The target is a YqcC-like domain-containing protein from Vibrio.

Target sequence: MKLLLVELRELLKKHALWQAHAPTASAMSSEQPFSVDTLEPHEWLQWVFIQRIESMIELGQPLPKGFEIAPYFEEVWKLSPEYQEIILVLKKMDGSAK

Starting minibinder: SEEAEKRIRELRKIFRERGLIELRLAAGYYGFSGDPESILKFVKNKDYSDYSEEDKKLRNEFVDLLAKLAKEQ

The two are predicted to dock like this:
């Protein structure tokens, strides 16, 4: 998981999707899956997914079981073939969450 | 309970196989969030009136499992 998170971070930076500043507290308070109402897909990855998984690793907590996130990105990025390499990393993360 | 968690993971695979994208996404996201109440609210706010009777049964089972897990919290 740690190596996949490094790769995901690097790919987000490569494609100019990595942000220096967090979304607003209001945007971060969404109760919708993937924060679809307040966050762009890459914002959810950086500020919700990566931040939570890295925090869990740092605290020695068990990682989430049985998550599957890649299908969301397959849909929202279906017209963005340049993001396919990001989706492939997400599929590997889904596979490791069994 | 672990049985409910295992059944949700099984339902996610069924949703994938049947092309039920909204339910697949909700079940997959639950595996990340671990918050049955937020997912329950999301699924209940969606319109499933054009689902087949079989797919409605699957959706209802998912809802019942989430409700059970939320009560166990």
């Amino acid at each position: 998981m740690k190596l996949l998170l490094v790769e995901l971070r690097e790919l987000l930076k490569k494609h100019a999707l990595w942000q220096a500043h967090a979304p607003t507290a209001s945007a971060m308070s969404s109760e919708q899956p993937f924060s679809v109402d307040t966050l762009e897909p890459h914002e959810w990855l950086q500020w919700v997914f990566i931040q939570r998984i890295e925090s869990m690793i740092e605290l020695g907590q068990p990682l989430p079981k049985g998550f599957e996130i890649a299908p969301y990105f397959e849909e929202v990025w279906k017209l963005s073939p340049e993001y396919q390499e990001i989706i492939l990393v997400l599929k590997k993360m889904d596979g490791s969450a069994k | 309970s672990e049985e409910a968690e295992k059944r949700i993971r099984e339902l996610r695979k069924i949703f994938r196989e049947r092309g039920l994208i909204e339910l697949r996404l909700a079940a997959g996201y639950y595996g990340f969030s671990g918050d049955p109440e937020s997912i329950l609210k999301f699924v209940k706010n969606k319109d499933y009136s054009d689902y087949s009777e079989e797919d409605k049964k699957l959706r209802n089972e998912f809802v019942d499992l989430l409700a059970k897990l939320a009560k166990e919290q």

All structures and binding outcomes described here are computed predictions, not measurements.

The first step is G28K/F32D/S33D, in the binder's second helix. Gly28 makes a backbone-to-backbone hydrogen bond with target Glu68, and Ser33 grazes target Arg52. Phe32 sits among the target's Trp44, Val48, Phe49, Arg52, Ile53 and Phe67. Computed binding goes down sharply, and the start remains the working design. The variant has no reliable bound arrangement. A carboxylate in that largely hydrophobic pocket is a likely cause, though a lysine in place of glycine could also crowd the interface.

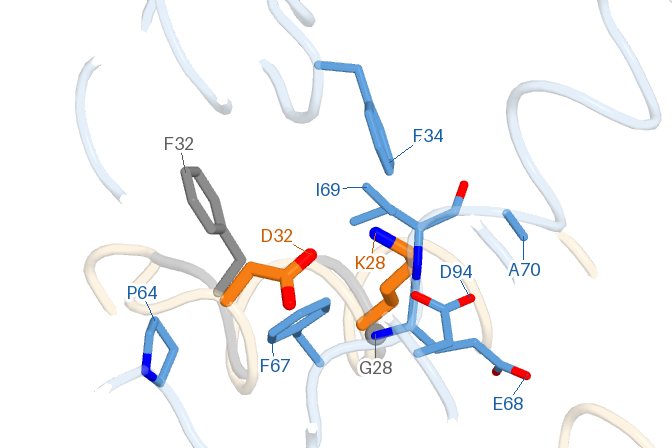
Binder F32D and G28K laid onto the earlier pose near target Phe34, Phe67 and Glu68, with old side chains gray, new ones orange and target residues blue. Only one of the repeated predictions is pictured each time, with dashes for its possible hydrogen bonds; the text counts only contacts that most of the models share.

K41E/F42Y changes the third helix, where Lys41 brushes target Glu31 and Phe42 rests on target Pro33. Computed binding is essentially unchanged, and neither substitution is kept. Tyr42 still lies on the proline, while Glu41 has no lasting contact. The ring probably does the same job with or without a hydroxyl.

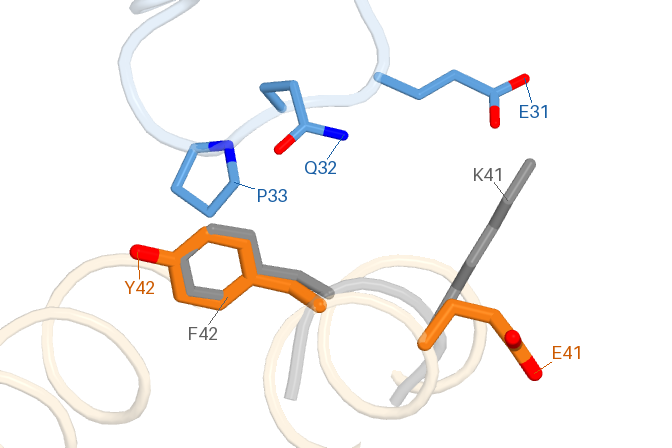
Binder F42Y and K41E beside target Glu31, Gln32 and Pro33.

Next is R24N/S38R. Arg24, in the second helix, lies against target Glu68 and Pro71 and forms a salt bridge with the glutamate; Ser38, in the third, just reaches target Glu31. By the model, the variant is less likely to bind, so it is dropped. Asn24 hardly reaches either partner. Binder Arg38 now meets target Glu31, and binder Arg16 pairs with target Glu68, but these gains apparently cannot replace the original arginine.

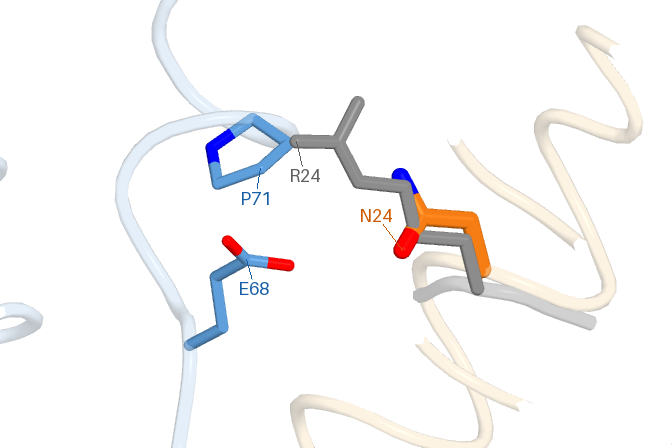
Binder R24N with target Glu68 and Pro71.

R24K/Y29F/F32N alters that same arginine, the pocket phenylalanine, and Tyr29, which lies against target Pro33, Phe34 and Trp44. This design is far less likely to bind, by the model, and is discarded. No dependable complex emerges, so there are no new contacts to read. The first two substitutions are conservative, which makes the small, polar Asn32 the natural suspect, although its effect is not isolated.

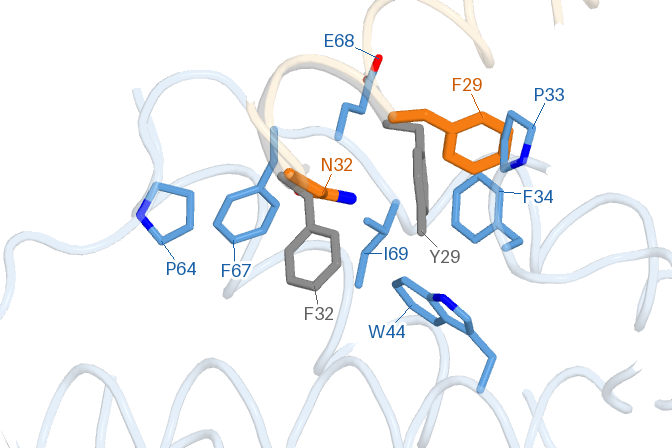
Binder F32N and Y29F superimposed on the earlier pose, near target Pro33, Phe34, Trp44 and Phe67.

Y29I/F32Q/F42L replaces three binder aromatics: Tyr29 and Phe42, which share target Pro33, and Phe32 in the pocket. Computed binding drops steeply, leaving the working design as it is. The model cannot place this variant with confidence. Removing three rings probably strips away much of the nonpolar contact surface, and glutamine is a poor chemical match for the pocket.

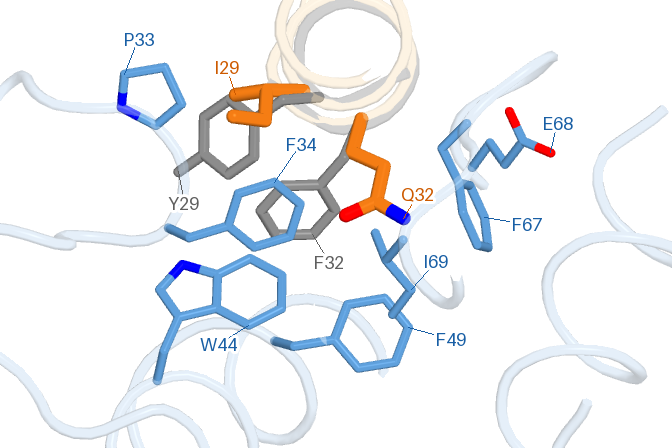
Binder F32Q and Y29I laid onto the earlier pose, with target Pro33, Phe34, Trp44, Phe49 and Phe67.

In R12Y/F42E, the outgoing residues are first-helix Arg12, salt-bridged to target Glu68, and Phe42 on target Pro33. The model rates the result much less likely to bind, and it is set aside. Tyr12 hydrogen-bonds to the glutamate and Glu42 still touches the proline, while binder Arg9 loses its contact with target Gly66. These modest shifts do not explain so large a fall. An acid on the proline's nonpolar ring, near target Glu31, may contribute.

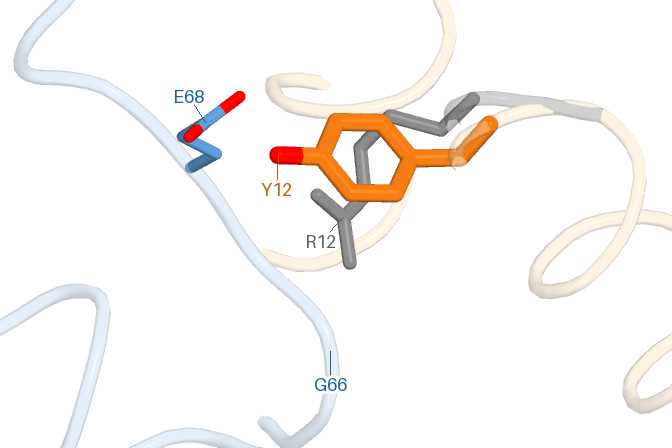
Binder R12Y beside target Gly66 and Glu68.

R9Q/R12K exchanges two first-helix arginines, Arg9 against target Gly66 and Arg12 paired with target Glu68. Computed binding goes up, and this becomes the working design. Gln9 and Lys12 both hydrogen-bond to the backbone of target Gly66, and Lys12 stays against the glutamate, here without a salt bridge. Glycine leaves the loop's backbone accessible, and the shorter donors may be better placed to reach it.

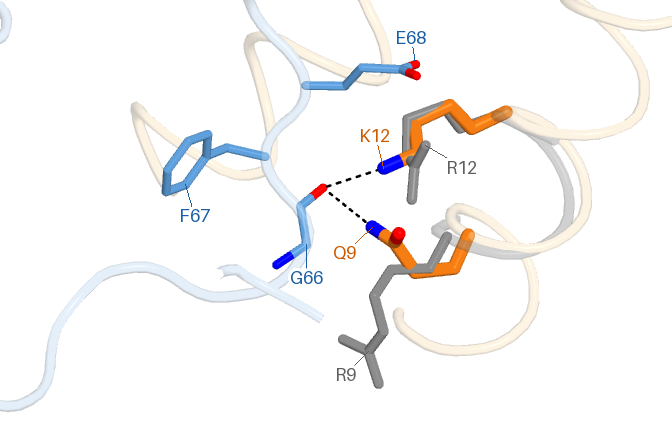
Binder R12K and R9Q along target Gly66, Phe67 and Glu68.

K12M/S33T/F42R takes in the new lysine, with its bond to target Gly66, along with Ser33 at the edge of target Arg52 and Phe42 on target Pro33. The variant is less likely to bind, by the model, and is not carried forward. Met12 touches target Glu68, but its side chain cannot donate a hydrogen bond. Thr33 remains marginal, and Arg42 keeps the proline contact while bonding to target Gln32. Either the lost donor at 12 or the added charge at 42 could be responsible.

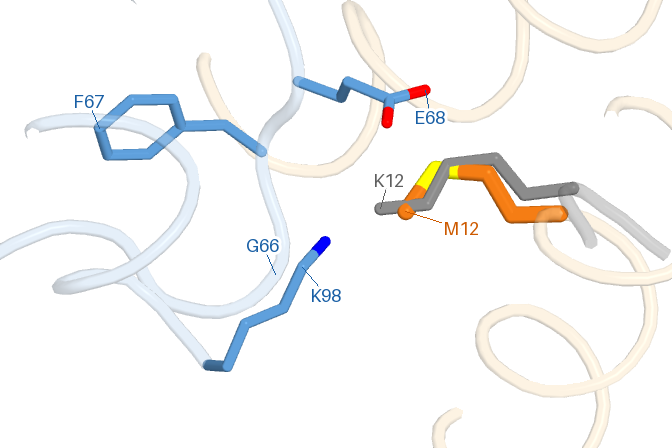
Binder K12M with target Gly66, Phe67, Glu68 and Lys98.

L25I/A26M/G31L runs along the second helix. Leu25 contacts target Pro71 and Tyr72, Ala26 has no consistent partner, and Gly31 skims the target loop from Pro64 to Phe67. By the model, this design is more likely to bind, and all three substitutions are kept. Ile25 adds target Phe34 to its partners, Met26 reaches target Pro33 and Phe34, and Leu31 covers target Gly66 and Phe67. Binder Lys41 also gains a salt bridge to target Glu31. The broader nonpolar coverage plausibly outweighs the contacts lost between binder Gln9 and target Gly66, and between binder Phe32 and target Val48.

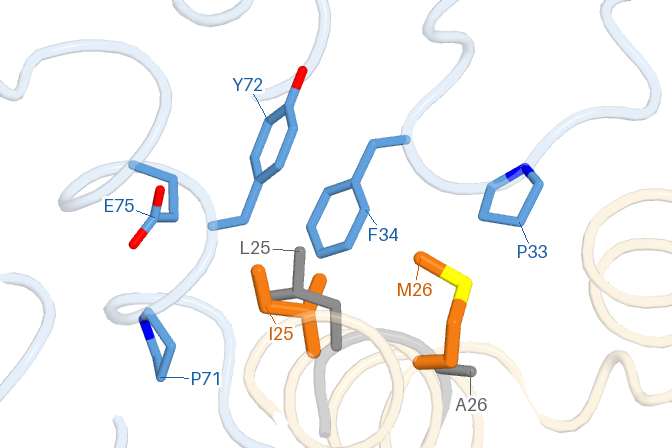
Binder L25I and A26M among target Pro33, Phe34, Pro71 and Tyr72.

The next step is I21R/R24K/F42L. Ile21 leans on target Glu75, Arg24 pairs with target Glu68 and touches Pro71, and Phe42 covers target Pro33. Computed binding goes down, so the working design stands. Arg21 forms salt bridges with target Glu74 and Glu75 and bonds to the backbone of target Pro71, and Leu42 keeps its proline contact. However, Lys24 loses target Glu68, and binder Met26 comes off target Phe34. New, presumably exposed ion pairs may be worth less than those established contacts.

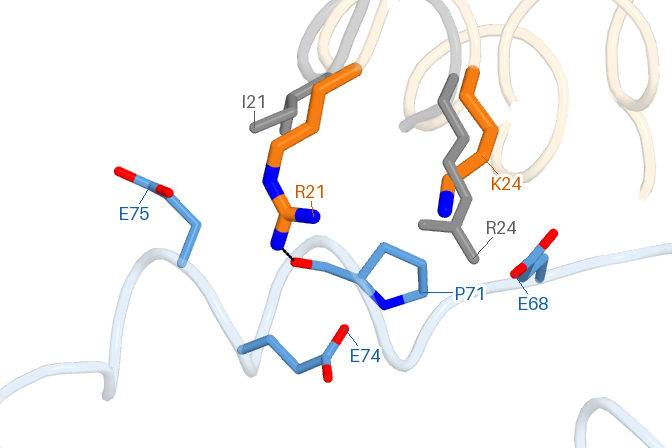
Binder I21R and R24K facing target Glu68, Pro71, Glu74 and Glu75.

I39V/F42M changes two third-helix residues around target Pro33, which Ile39 only brushes and Phe42 lies against. Computed binding rises, and both substitutions enter the working design. Val39 and Met42 make much the same contacts as their predecessors, and binder Lys41 loses its salt bridge to target Glu31. The contacts do not account for the gain; perhaps flexible methionine fits the proline more closely.

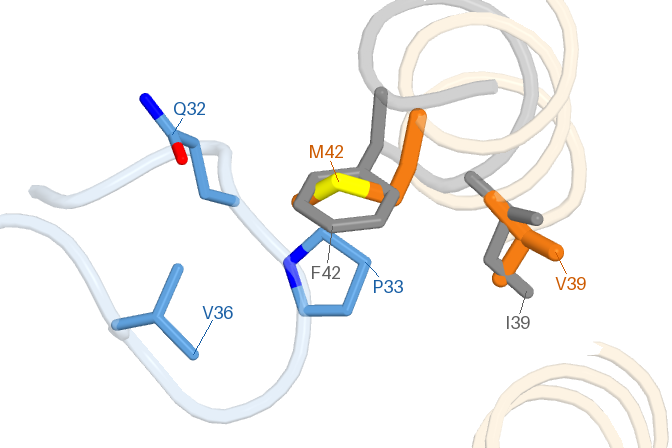
Binder F42M and I39V near target Gln32, Pro33 and Val36.

Q9Y/M42H replaces Gln9, now only grazing target Lys65, and Met42 on target Pro33. The model finds the variant about as likely to bind, and it is not adopted. Tyr9 settles against target Gly66 and His42 against the proline, suggesting that both positions can accommodate a ring.

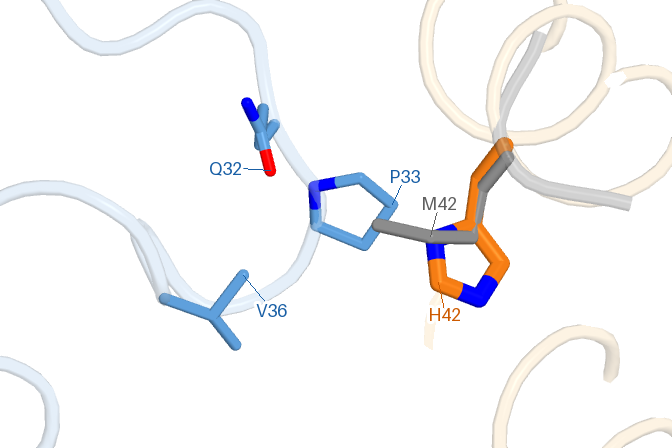
Binder M42H near target Gln32, Pro33 and Val36.

K12H/S33Q follows. In the working design, Lys12 bonds to the backbone of target Gly66 and now also salt-bridges target Glu68, while Ser33 scarcely meets target Arg52. Computed binding holds roughly level, and nothing is carried forward. His12 hydrogen-bonds to the glutamate, Gln33 gains hydrogen bonds to the arginine, and binder Ile21 slips off target Glu75. The gains and losses may simply cancel.

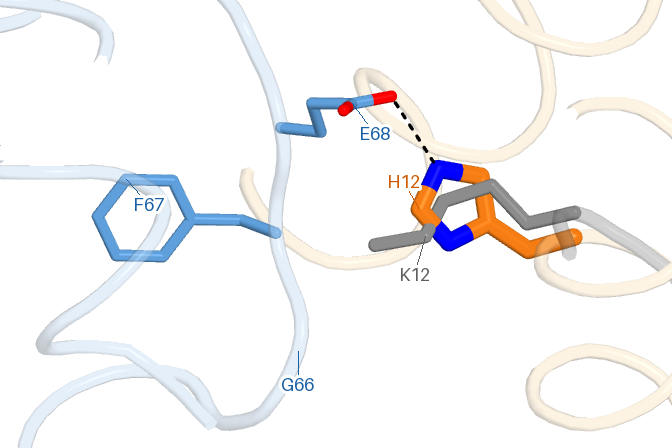
Binder K12H beside target Gly66, Phe67 and Glu68.

K12T/Y29V/F32P changes Lys12 at target Gly66 and Glu68, Tyr29 on target Pro33, Phe34 and Trp44, and Phe32 in the pocket. The variant is far less likely to bind, by the model, and is dropped. It adopts no convincing position on the target. Proline lacks the amide hydrogen that a helix uses and cannot fill the space of a phenyl ring, so it probably does harm, as may the two shorter, β-branched residues.

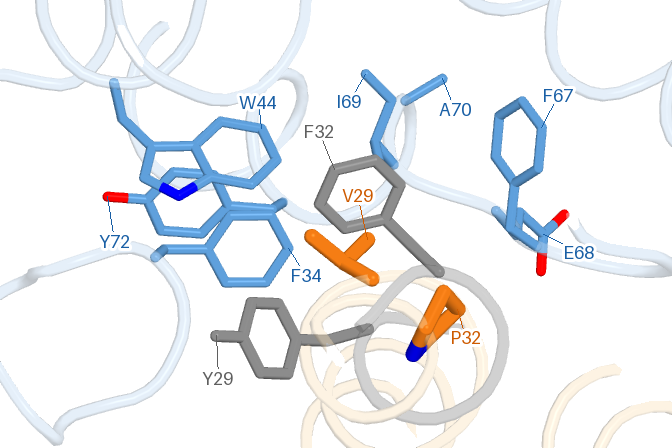
Binder Y29V and F32P overlaid on the earlier pose, with target Phe34, Trp44, Phe67 and Tyr72.

I25L/L31G restores two starting residues, replacing Ile25 on target Phe34, Pro71 and Tyr72, and Leu31 on target Gly66 and Phe67. Computed binding falls, so Ile25 and Leu31 stay. Leu25 misses target Phe34, and Gly31 only skims the loop. Binder Gln9 and Phe32 recover their earlier contacts, but Lys12 loses its salt bridge, Ile21 leaves target Glu75, and Ser38 leaves target Pro33. Since binder Met26 is still present, at least one of Ile25 and Leu31 appears to contribute beyond it.

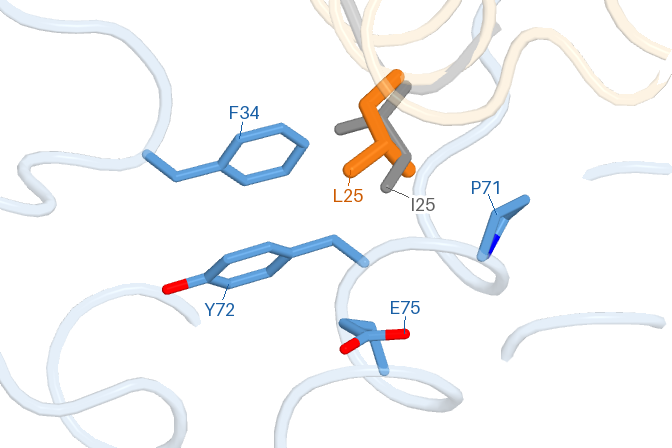
Binder I25L with target Phe34, Pro71, Tyr72 and Glu75.

I21T/F32L alters Ile21, on target Glu75, and Phe32, which contacts target Trp44, Phe49, Arg52, Ile53 and Phe67. There is little change in computed binding, and the working design is retained. Thr21 hardly reaches the glutamate. Leu32 loses target Ile53 but keeps all three aromatic partners, with a backbone hydrogen bond to target Arg52. This suggests that the pocket needs hydrophobic bulk more than aromaticity.

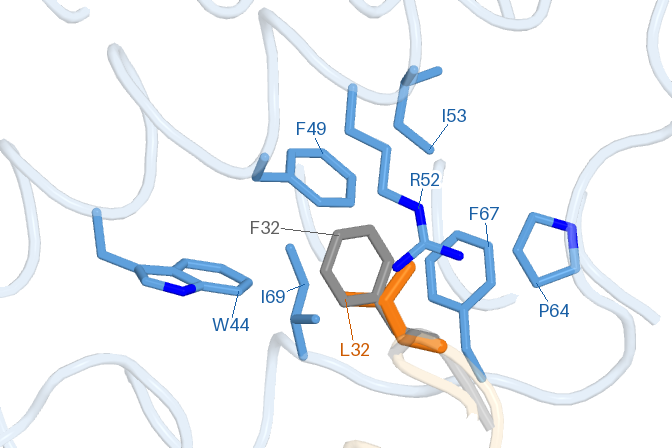
Binder F32L among target Trp44, Phe49, Arg52, Ile53 and Phe67.

L31A/M42F replaces Leu31, against target Gly66 and Phe67, and Met42, on target Pro33. By the model, the variant is about equally likely to bind, and neither substitution is kept. Ala31 still reaches target Phe67 and Phe42 covers the proline, though binder Ile21 and Ser38 lose their contacts. A methyl group may suffice at 31, but the paired substitution leaves that uncertain.

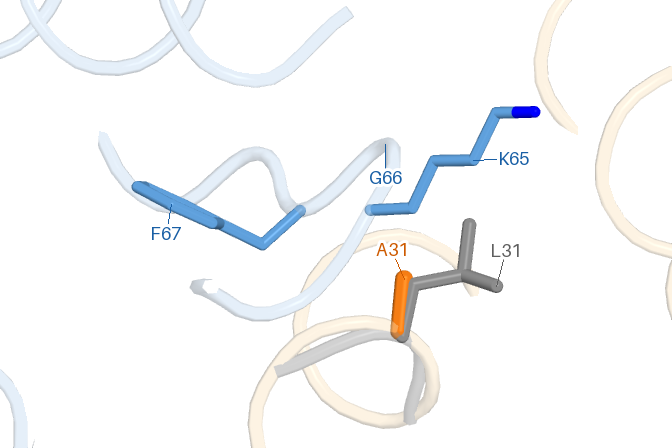
Binder L31A beside target Lys65, Gly66 and Phe67.

The best design overall carries R9Q/R12K/L25I/A26M/G31L/I39V/F42M. By the model, it is far more likely to bind than the start, and its interface is predicted with confidence.

Final sequence: SEEAEKRIQELKKIFRERGLIELRIMAGYYLFSGDPESVLKMVKNKDYSDYSEEDKKLRNEFVDLLAKLAKEQ

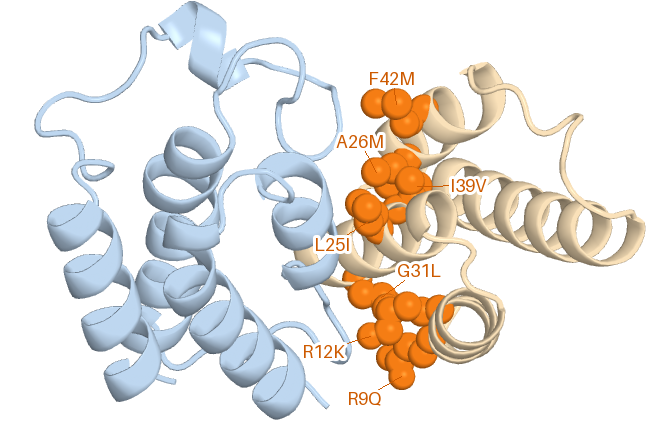
The whole final complex, with the target pale blue, the binder pale orange and side chains that differ from the start as orange spheres.

The predictions favor a binder whose second helix presents a broad nonpolar face. At its center, position 32 needs a sizeable hydrophobic side chain, phenylalanine or leucine, for the pocket lined by target Trp44, Phe49 and Phe67. Binder Ile25, Met26 and Tyr29 gather around target Phe34, and leucine or alanine at 31 meets target Phe67. Binder Gly28 hydrogen-bonds to the target backbone. It and Tyr29 are sensible to keep, although both were changed only alongside position 32, so their own importance is unresolved.

Around that face, the model prefers binder Arg24 paired with target Glu68, and a donor such as lysine at 12 toward target Gly66 and Glu68. An uncharged side chain at binder position 42, such as methionine or phenylalanine, suits target Pro33, while binder positions 9, 21 and 33 seem more permissive. Bearing in mind that every step combined substitutions, the predictions argue against polar residues or proline at 32, a charge at 42, and giving up Arg24 in exchange for salt bridges elsewhere.